The target was a DUF1499 domain-containing protein from an Alphaproteobacteria bacterium, and the sequence used may represent a single domain. The site consisted mostly of loops bearing aromatic and aliphatic side chains, bordered by strands and an arginine-rich helix. The binder was a helical minibinder of 91 residues.

Target sequence: MGLRIYFGRSAENELHPGEDVAITAFRGPVPENAFLACPPGFCAAKDTAPSPVFNIPVDRLEVYWNEIVELEPRLTPVETEPHHHGSVYIQHSALFRFPDVITVEFVTLAPDRSSLTIYSRSRYGRSDFGVNRRRVLRWLSRLQRMVGPAD

Starting binder sequence: MSREAVRALAREYFEKVKPALRAALASSSSSSDDDELRRIVREMLSSSRGNFRSFVREVFRLGGDAREVARFVDAQLAEVLEELEEARRRR

All structures and binding outcomes below were computed; none was measured. Each variant was built on, and compared with, the best design so far, termed the template.

## Variant 1

V69E and E79D altered binder helix 4, where Val69 had rested against target Leu3 and Glu79 against target Arg134. The predicted verdict was a severely impaired binder. Glu69 kept no stable contact, Asp79 only grazed Arg134, and the pose shifted. Replacing a hydrophobic contact with a charge, or shortening the acid, may have loosened the helix.

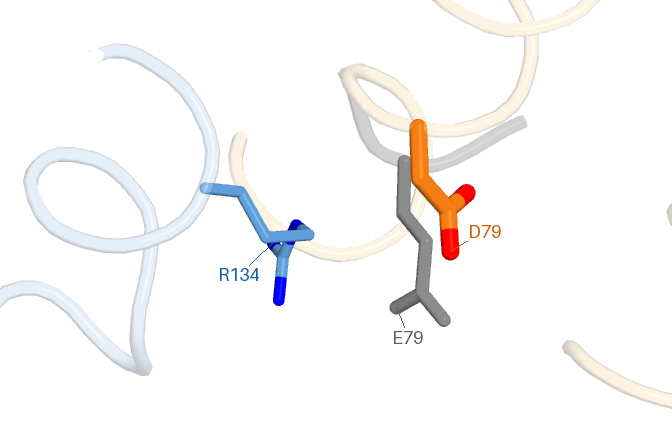
E79D beside target Arg134, with the old side chain gray, the new one orange and target residues blue, as in all close-ups. Dashes in these pictures mark polar contacts in a single prediction; the text goes by what most predictions agree on, which may be fewer bonds.

## Variant 2

R53E changed a helix 3 residue with no stable target contact. R71E changed a helix 4 arginine that lay against target Phe98 and Phe129, formed a salt bridge with Asp100 and hydrogen-bonded to Ser122. The modelled consequence was greatly weakened binding. No reliable pose emerged, plausibly because Glu71 would repel Asp100.

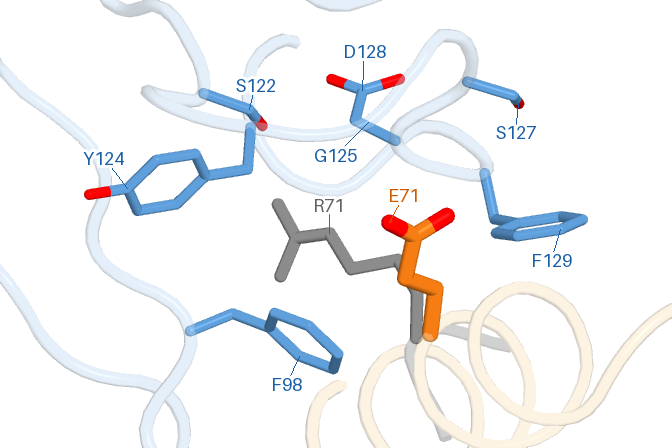
R71E with target Phe98, Ser122 and Phe129.

## Variant 3

R67N and L81Y replaced helix 4 residues that only brushed the target, Arg67 at Phe98 and Tyr124, and Leu81 at Ala94. The pair left a much weaker binder in the prediction. Asn67 met target Phe98 and hydrogen-bonded to the Tyr6 backbone, while Tyr81 found no lasting partner. Binder Glu79, Glu82 and Glu86 lost contacts with target arginines, suggesting that this end of the helix had been disturbed.

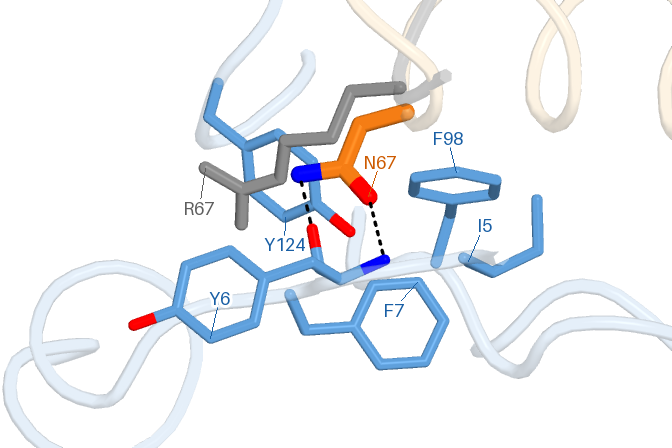
R67N with target Tyr6, Phe98 and Tyr124.

## Variant 4

R7K was combined with R53E. In binder helix 1, Arg7 had hydrogen-bonded to target Ser127 and touched Phe129; Arg53 had no regular partner. The variant showed no predicted gain or loss. Lys7 kept the Phe129 contact and formed a salt bridge with target Glu32, while Glu53 skimmed Met1. This tolerance of R53E pointed to R71E as the damaging swap in variant 2.

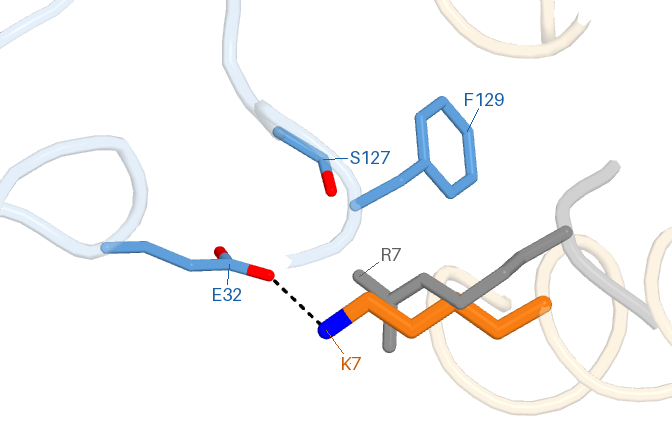
R7K with target Glu32, Ser127 and Phe129.

## Variant 5

R67M and E68F replaced charged helix 4 neighbours. Arg67 had lightly touched target Phe98 and Tyr124, and Glu68 had just reached Phe129. The computed verdict was an improved binder, which became the template. Met67 settled against target Phe98, Tyr124 and Gly125, and Phe68 against Phe129. Nonpolar side chains probably covered this aromatic surface better, offsetting the lost salt bridges of binder Glu86, though neither swap was tested alone.

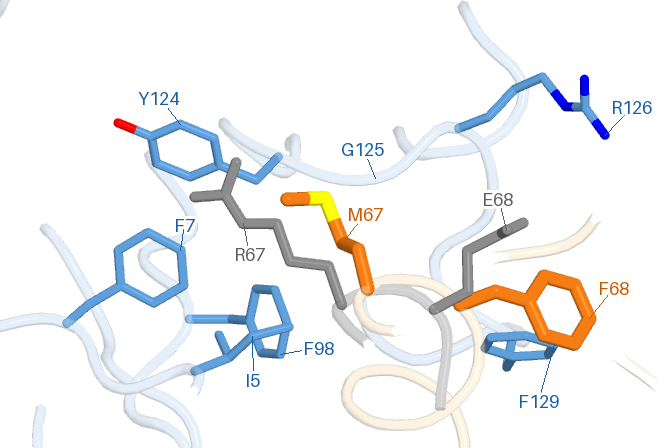
R67M and E68F with target Phe98, Tyr124, Gly125 and Phe129.

## Variant 6

V73A and L77N altered helix 4, where Val73 had contacted target Phe96 and Leu77 had contacted Ala94. The predicted consequence was sharply weakened binding. Ala73 scarcely reached target Leu95 and Phe96, and Asn77 lay against Leu95. A smaller side chain and a polar one probably left this hydrophobic loop poorly covered.

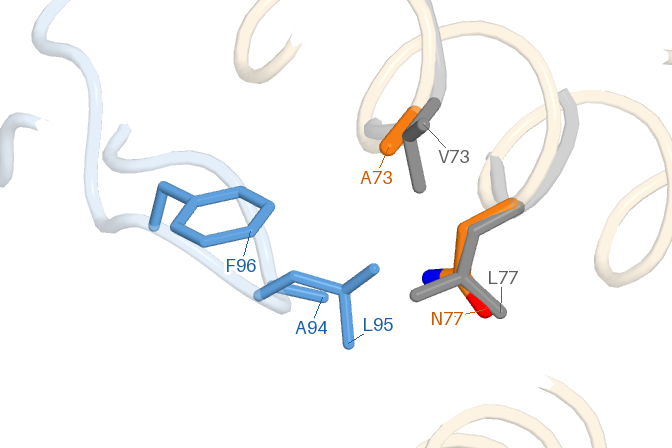
V73A and L77N with target Ala94, Leu95 and Phe96.

## Variant 7

M67N and R71Q introduced amides into helix 4. Met67 had covered target Phe98, Tyr124 and Gly125; Arg71 had contacted Phe98, Asp128 and Phe129 and bonded to Asp100 and Ser122. The swaps left a binder predicted to be weaker. Asn67 made only glancing contacts. Gln71 retained both phenylalanines and hydrogen-bonded to the target Tyr124 backbone, but lost Asp100 and Ser122. Reduced packing, the missing charge or both could have been responsible.

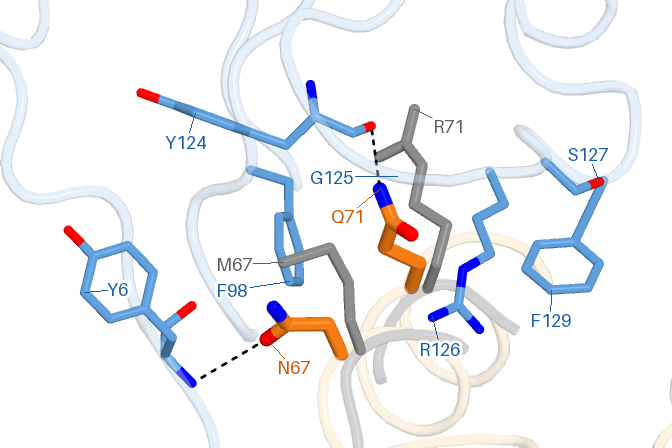
R71Q and M67N with target Phe98, Tyr124 and Phe129.

## Variant 8

R7S was paired with A66R. In the template, Arg7 bonded to target Glu32 and Ser127, while Ala66, in helix 4, grazed Leu3 and Ile5. The variant brought neither gain nor loss in the model. Ser7 only brushed target Phe129, and Arg66 contacted Gly2. The polar bonds of Arg7 appeared dispensable, perhaps because water competes for such partners.

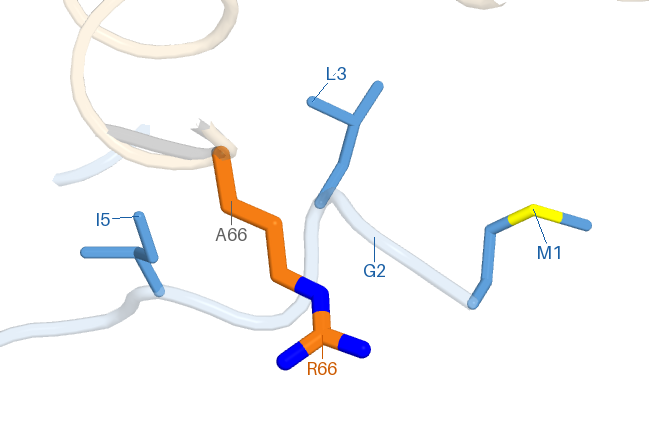
A66R with target Gly2, Leu3 and Ile5.

## Variant 9

R38G and D74V changed residues facing the same target loop. Arg38, in helix 2, had contacted and hydrogen-bonded to target Tyr6 and Leu95. Asp74, in helix 4, had nestled against target Ser93, Leu95 and Phe96, hydrogen-bonding to the serine and to the backbone of the other two. The predicted verdict was a badly impaired binder. Its placement became uncertain, probably because neither new side chain could supply those hydrogen bonds.

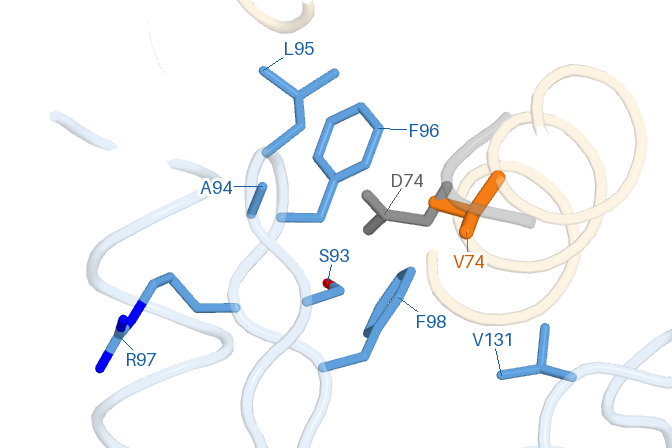
D74V with target Ser93, Leu95 and Phe96.

## Variant 10

R38V and D74Y again replaced the arginine beside target Tyr6 and Leu95 and the aspartate bonded to Ser93 and the adjoining backbone. The computed consequence was far weaker binding. The model could not settle on a pose. Tyrosine can hydrogen-bond, but its ring was probably too large for the space that a compact carboxylate had filled.

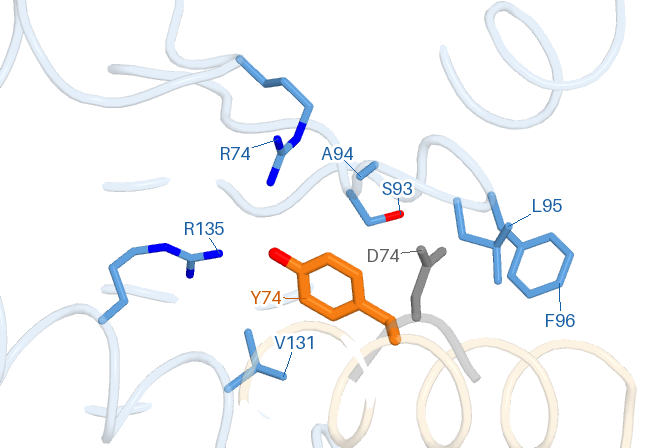
D74Y with target Ser93, Leu95 and Phe96.

## Variant 11

L37V shortened a helix 2 residue that had just reached target Ala94, and D74L replaced the aspartate bonded to Ser93, Leu95 and Phe96. They left a far weaker predicted binder, with no dependable pose. Binder Arg38 was intact here, which implicated position 74. Leucine resembles aspartate in shape but cannot accept hydrogen bonds.

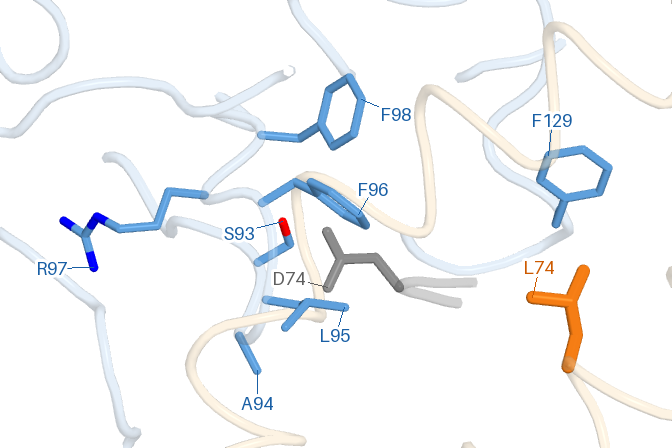
D74L, superimposed on the template's pose, with target Ser93, Leu95 and Phe96.

## Variant 12

A66R and M67R introduced arginines where Ala66 had skimmed target Leu3 and Ile5 and Met67 had covered Phe98, Tyr124 and Gly125. The variant was predicted to bind about as well as the template, which was retained. Arg66 contacted target Leu3, Arg67 kept Phe98, and binder Glu86 regained a salt bridge with target Arg145. Arginine's long aliphatic stem may have partly substituted for methionine.

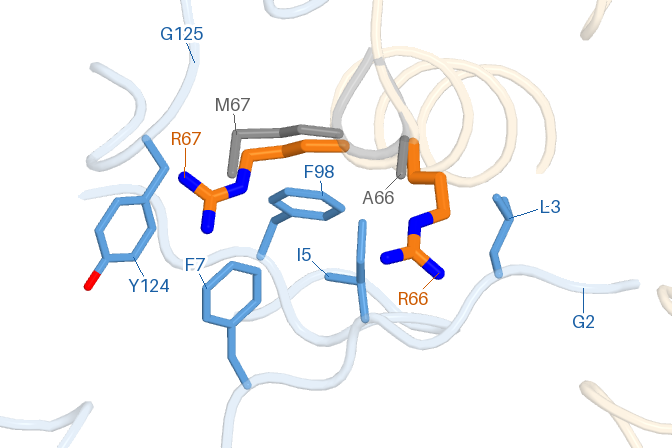
M67R and A66R with target Leu3, Phe98 and Tyr124.

## Variant 13

G50S altered a binder loop residue without stable target contacts. R71K replaced the arginine that touched target Phe98, Asp128 and Phe129 and bonded to Asp100 and Ser122. The modelled verdict was an improved binder, and both swaps were carried forward. Lys71 lost the Asp100 salt bridge but kept Ser122, lay against Phe98, Tyr124, Gly125 and Phe129, and hydrogen-bonded to the Tyr124 backbone. The slimmer cation may have fitted better, although an indirect effect of Ser50, which still had no steady partner, could not be excluded.

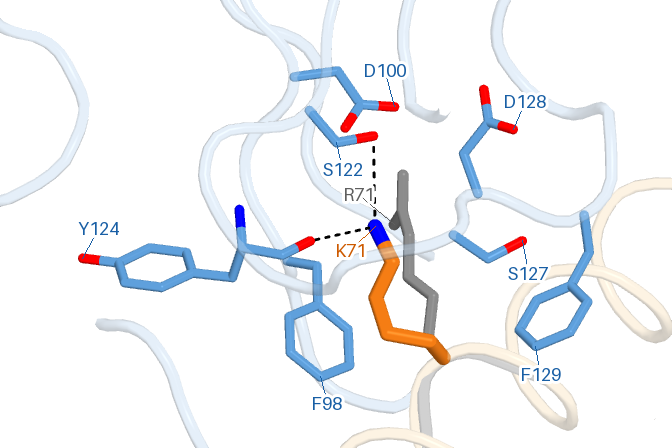
R71K with target Phe98, Asp100, Ser122, Tyr124 and Phe129.

## Variant 14

A75V and L81G altered helix 4. Ala75 had touched target Phe129 and hydrogen-bonded through its backbone to Arg134; Leu81 had brushed target Arg74 and Ala94. The predicted consequence was greatly weakened binding. Val75 contacted target Phe129 and Val131 but lacked the Arg134 bond, and Gly81 held no contact. Valine may have crowded the site, and both new residues are poorer helix formers.

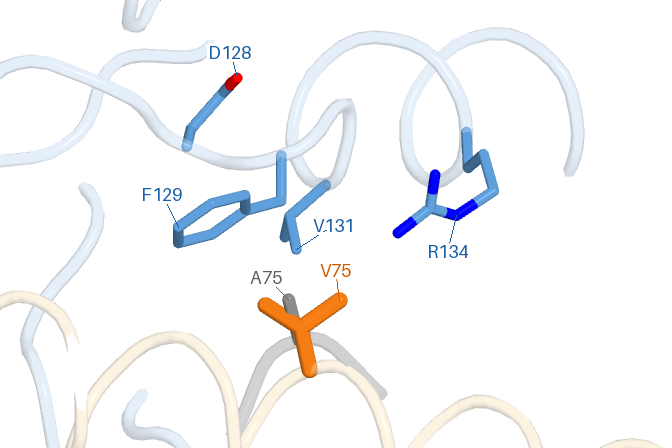
A75V with target Phe129, Val131 and Arg134.

## Variant 15

D74L was paired with R89D. Asp74 had bonded to target Ser93 and the Leu95 and Phe96 backbone, while Arg89, late in helix 4, had sat near the like charges of target Arg142 and Arg145. The swaps left a much weaker binder in the model, and no credible pose was found. Any relief of repulsion apparently could not offset losing the aspartate's hydrogen bonds.

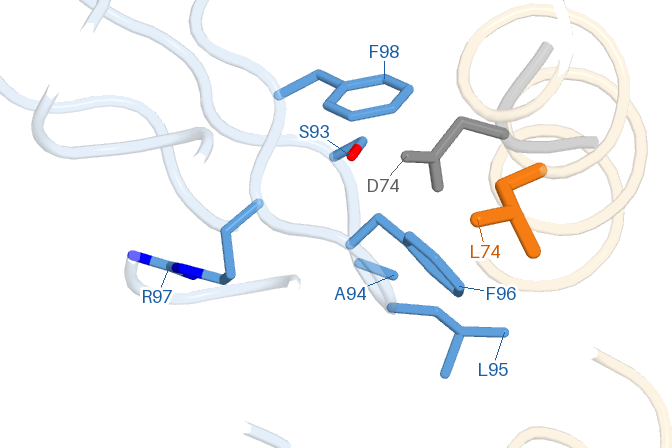
D74L with target Ser93, Leu95 and Phe96.

## Variant 16

V73F and L77W enlarged helix 4 residues, of which Val73 had touched target Phe96 and Leu77 had touched Ala94 and Leu95. The variant was predicted to bind far worse and was dropped. Phe73 only grazed target Leu95 and Phe96, and Trp77 kept Leu95 alone. Together with variant 6, this suggested that the pair of positions suited medium-sized aliphatic side chains.

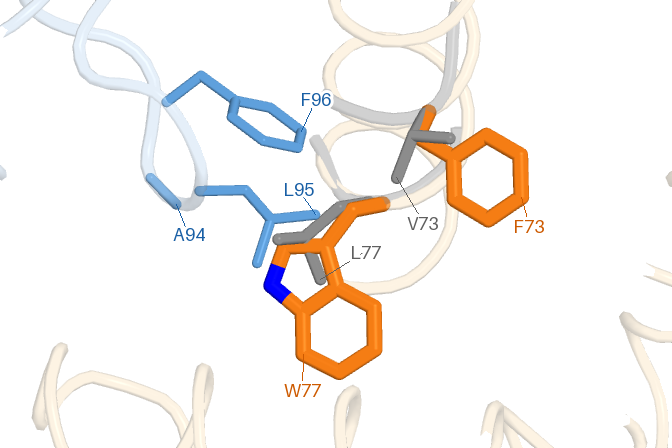
L77W and V73F with target Ala94, Leu95 and Phe96.

## Variant 17

R7V was combined with A66L. Arg7 had hydrogen-bonded to target Ser127 and touched Phe129, while Ala66 had just reached Leu3 and Ile5. The predicted verdict was an improved binder, which became the template. Val7 only skimmed target Phe129, whereas Leu66 rested against Ile5. That hydrophobic contact was a plausible source of the gain, since other swaps at position 7 had appeared neutral, but the two were not separated.

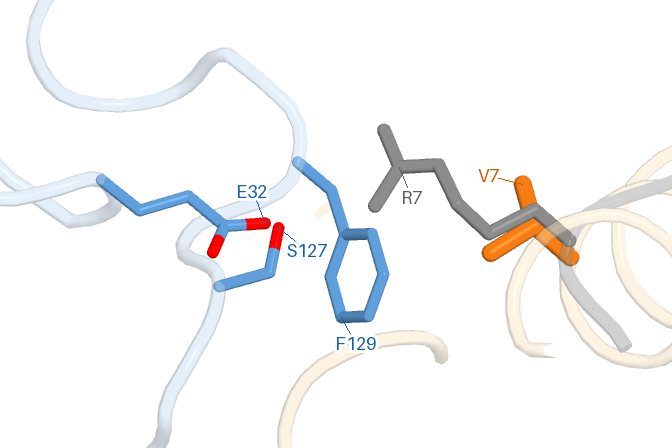
R7V with target Glu32, Ser127 and Phe129.

## Variant 18

A5R changed a helix 1 residue lacking stable target contacts, and A70G removed a helix 4 methyl group that had touched target Phe96 and Phe98. The computed consequence was preserved binding, and the template was retained. Arg5 found no steady partner, and Gly70 only brushed target Leu3, Phe96 and Phe98. A salt bridge gained between binder Glu79 and target Arg134 may have offset the lost packing.

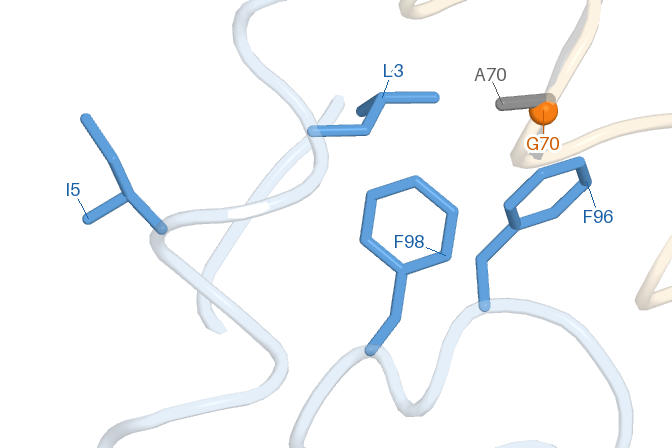
A70G with target Leu3, Phe96 and Phe98.

## Resulting design

Variant 17 was the best overall, carrying R7V, G50S, A66L, R67M, E68F and R71K. It was predicted to bind far better than the starting design, with a confidently modelled interface.

Final binder sequence: MSREAVVALAREYFEKVKPALRAALASSSSSSDDDELRRIVREMLSSSRSNFRSFVREVFRLGGDLMFVAKFVDAQLAEVLEELEEARRRR

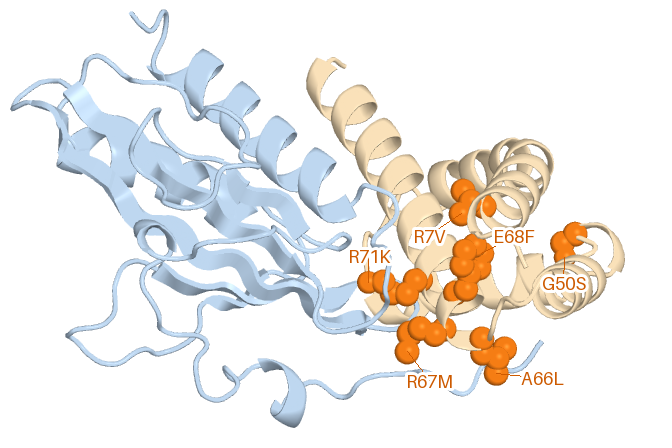
The final complex, with the target pale blue, the binder pale orange and side chains differing from the start as orange spheres.

The predictions favored an interface carried by binder helix 4, supported by helix 2 against target Leu95. They favored aspartate at binder position 74, hydrogen-bonding to target Ser93 and the Leu95 and Phe96 backbone, and a cation at 71, with lysine in the best design, between target Phe98 and Phe129. Hydrophobic side chains suited binder position 66, facing target Ile5, position 67, facing Phe98 and Tyr124, and position 68, facing Phe129, although arginine was tolerated at 66 and 67. Medium-sized aliphatic residues were preferred at binder positions 73 and 77, and alanine at 75, while Glu79 and Glu82 complemented the target's helical arginines.

Because all swaps came in pairs, individual assignments remained inferences. On that basis, the predictions argued against replacing binder Asp74 or Leu81, removing the positive charge at 71, introducing an acid at 69 or asparagine at 67, shortening Glu79, enlarging Ala75, and making positions 73 and 77 smaller, polar or aromatic.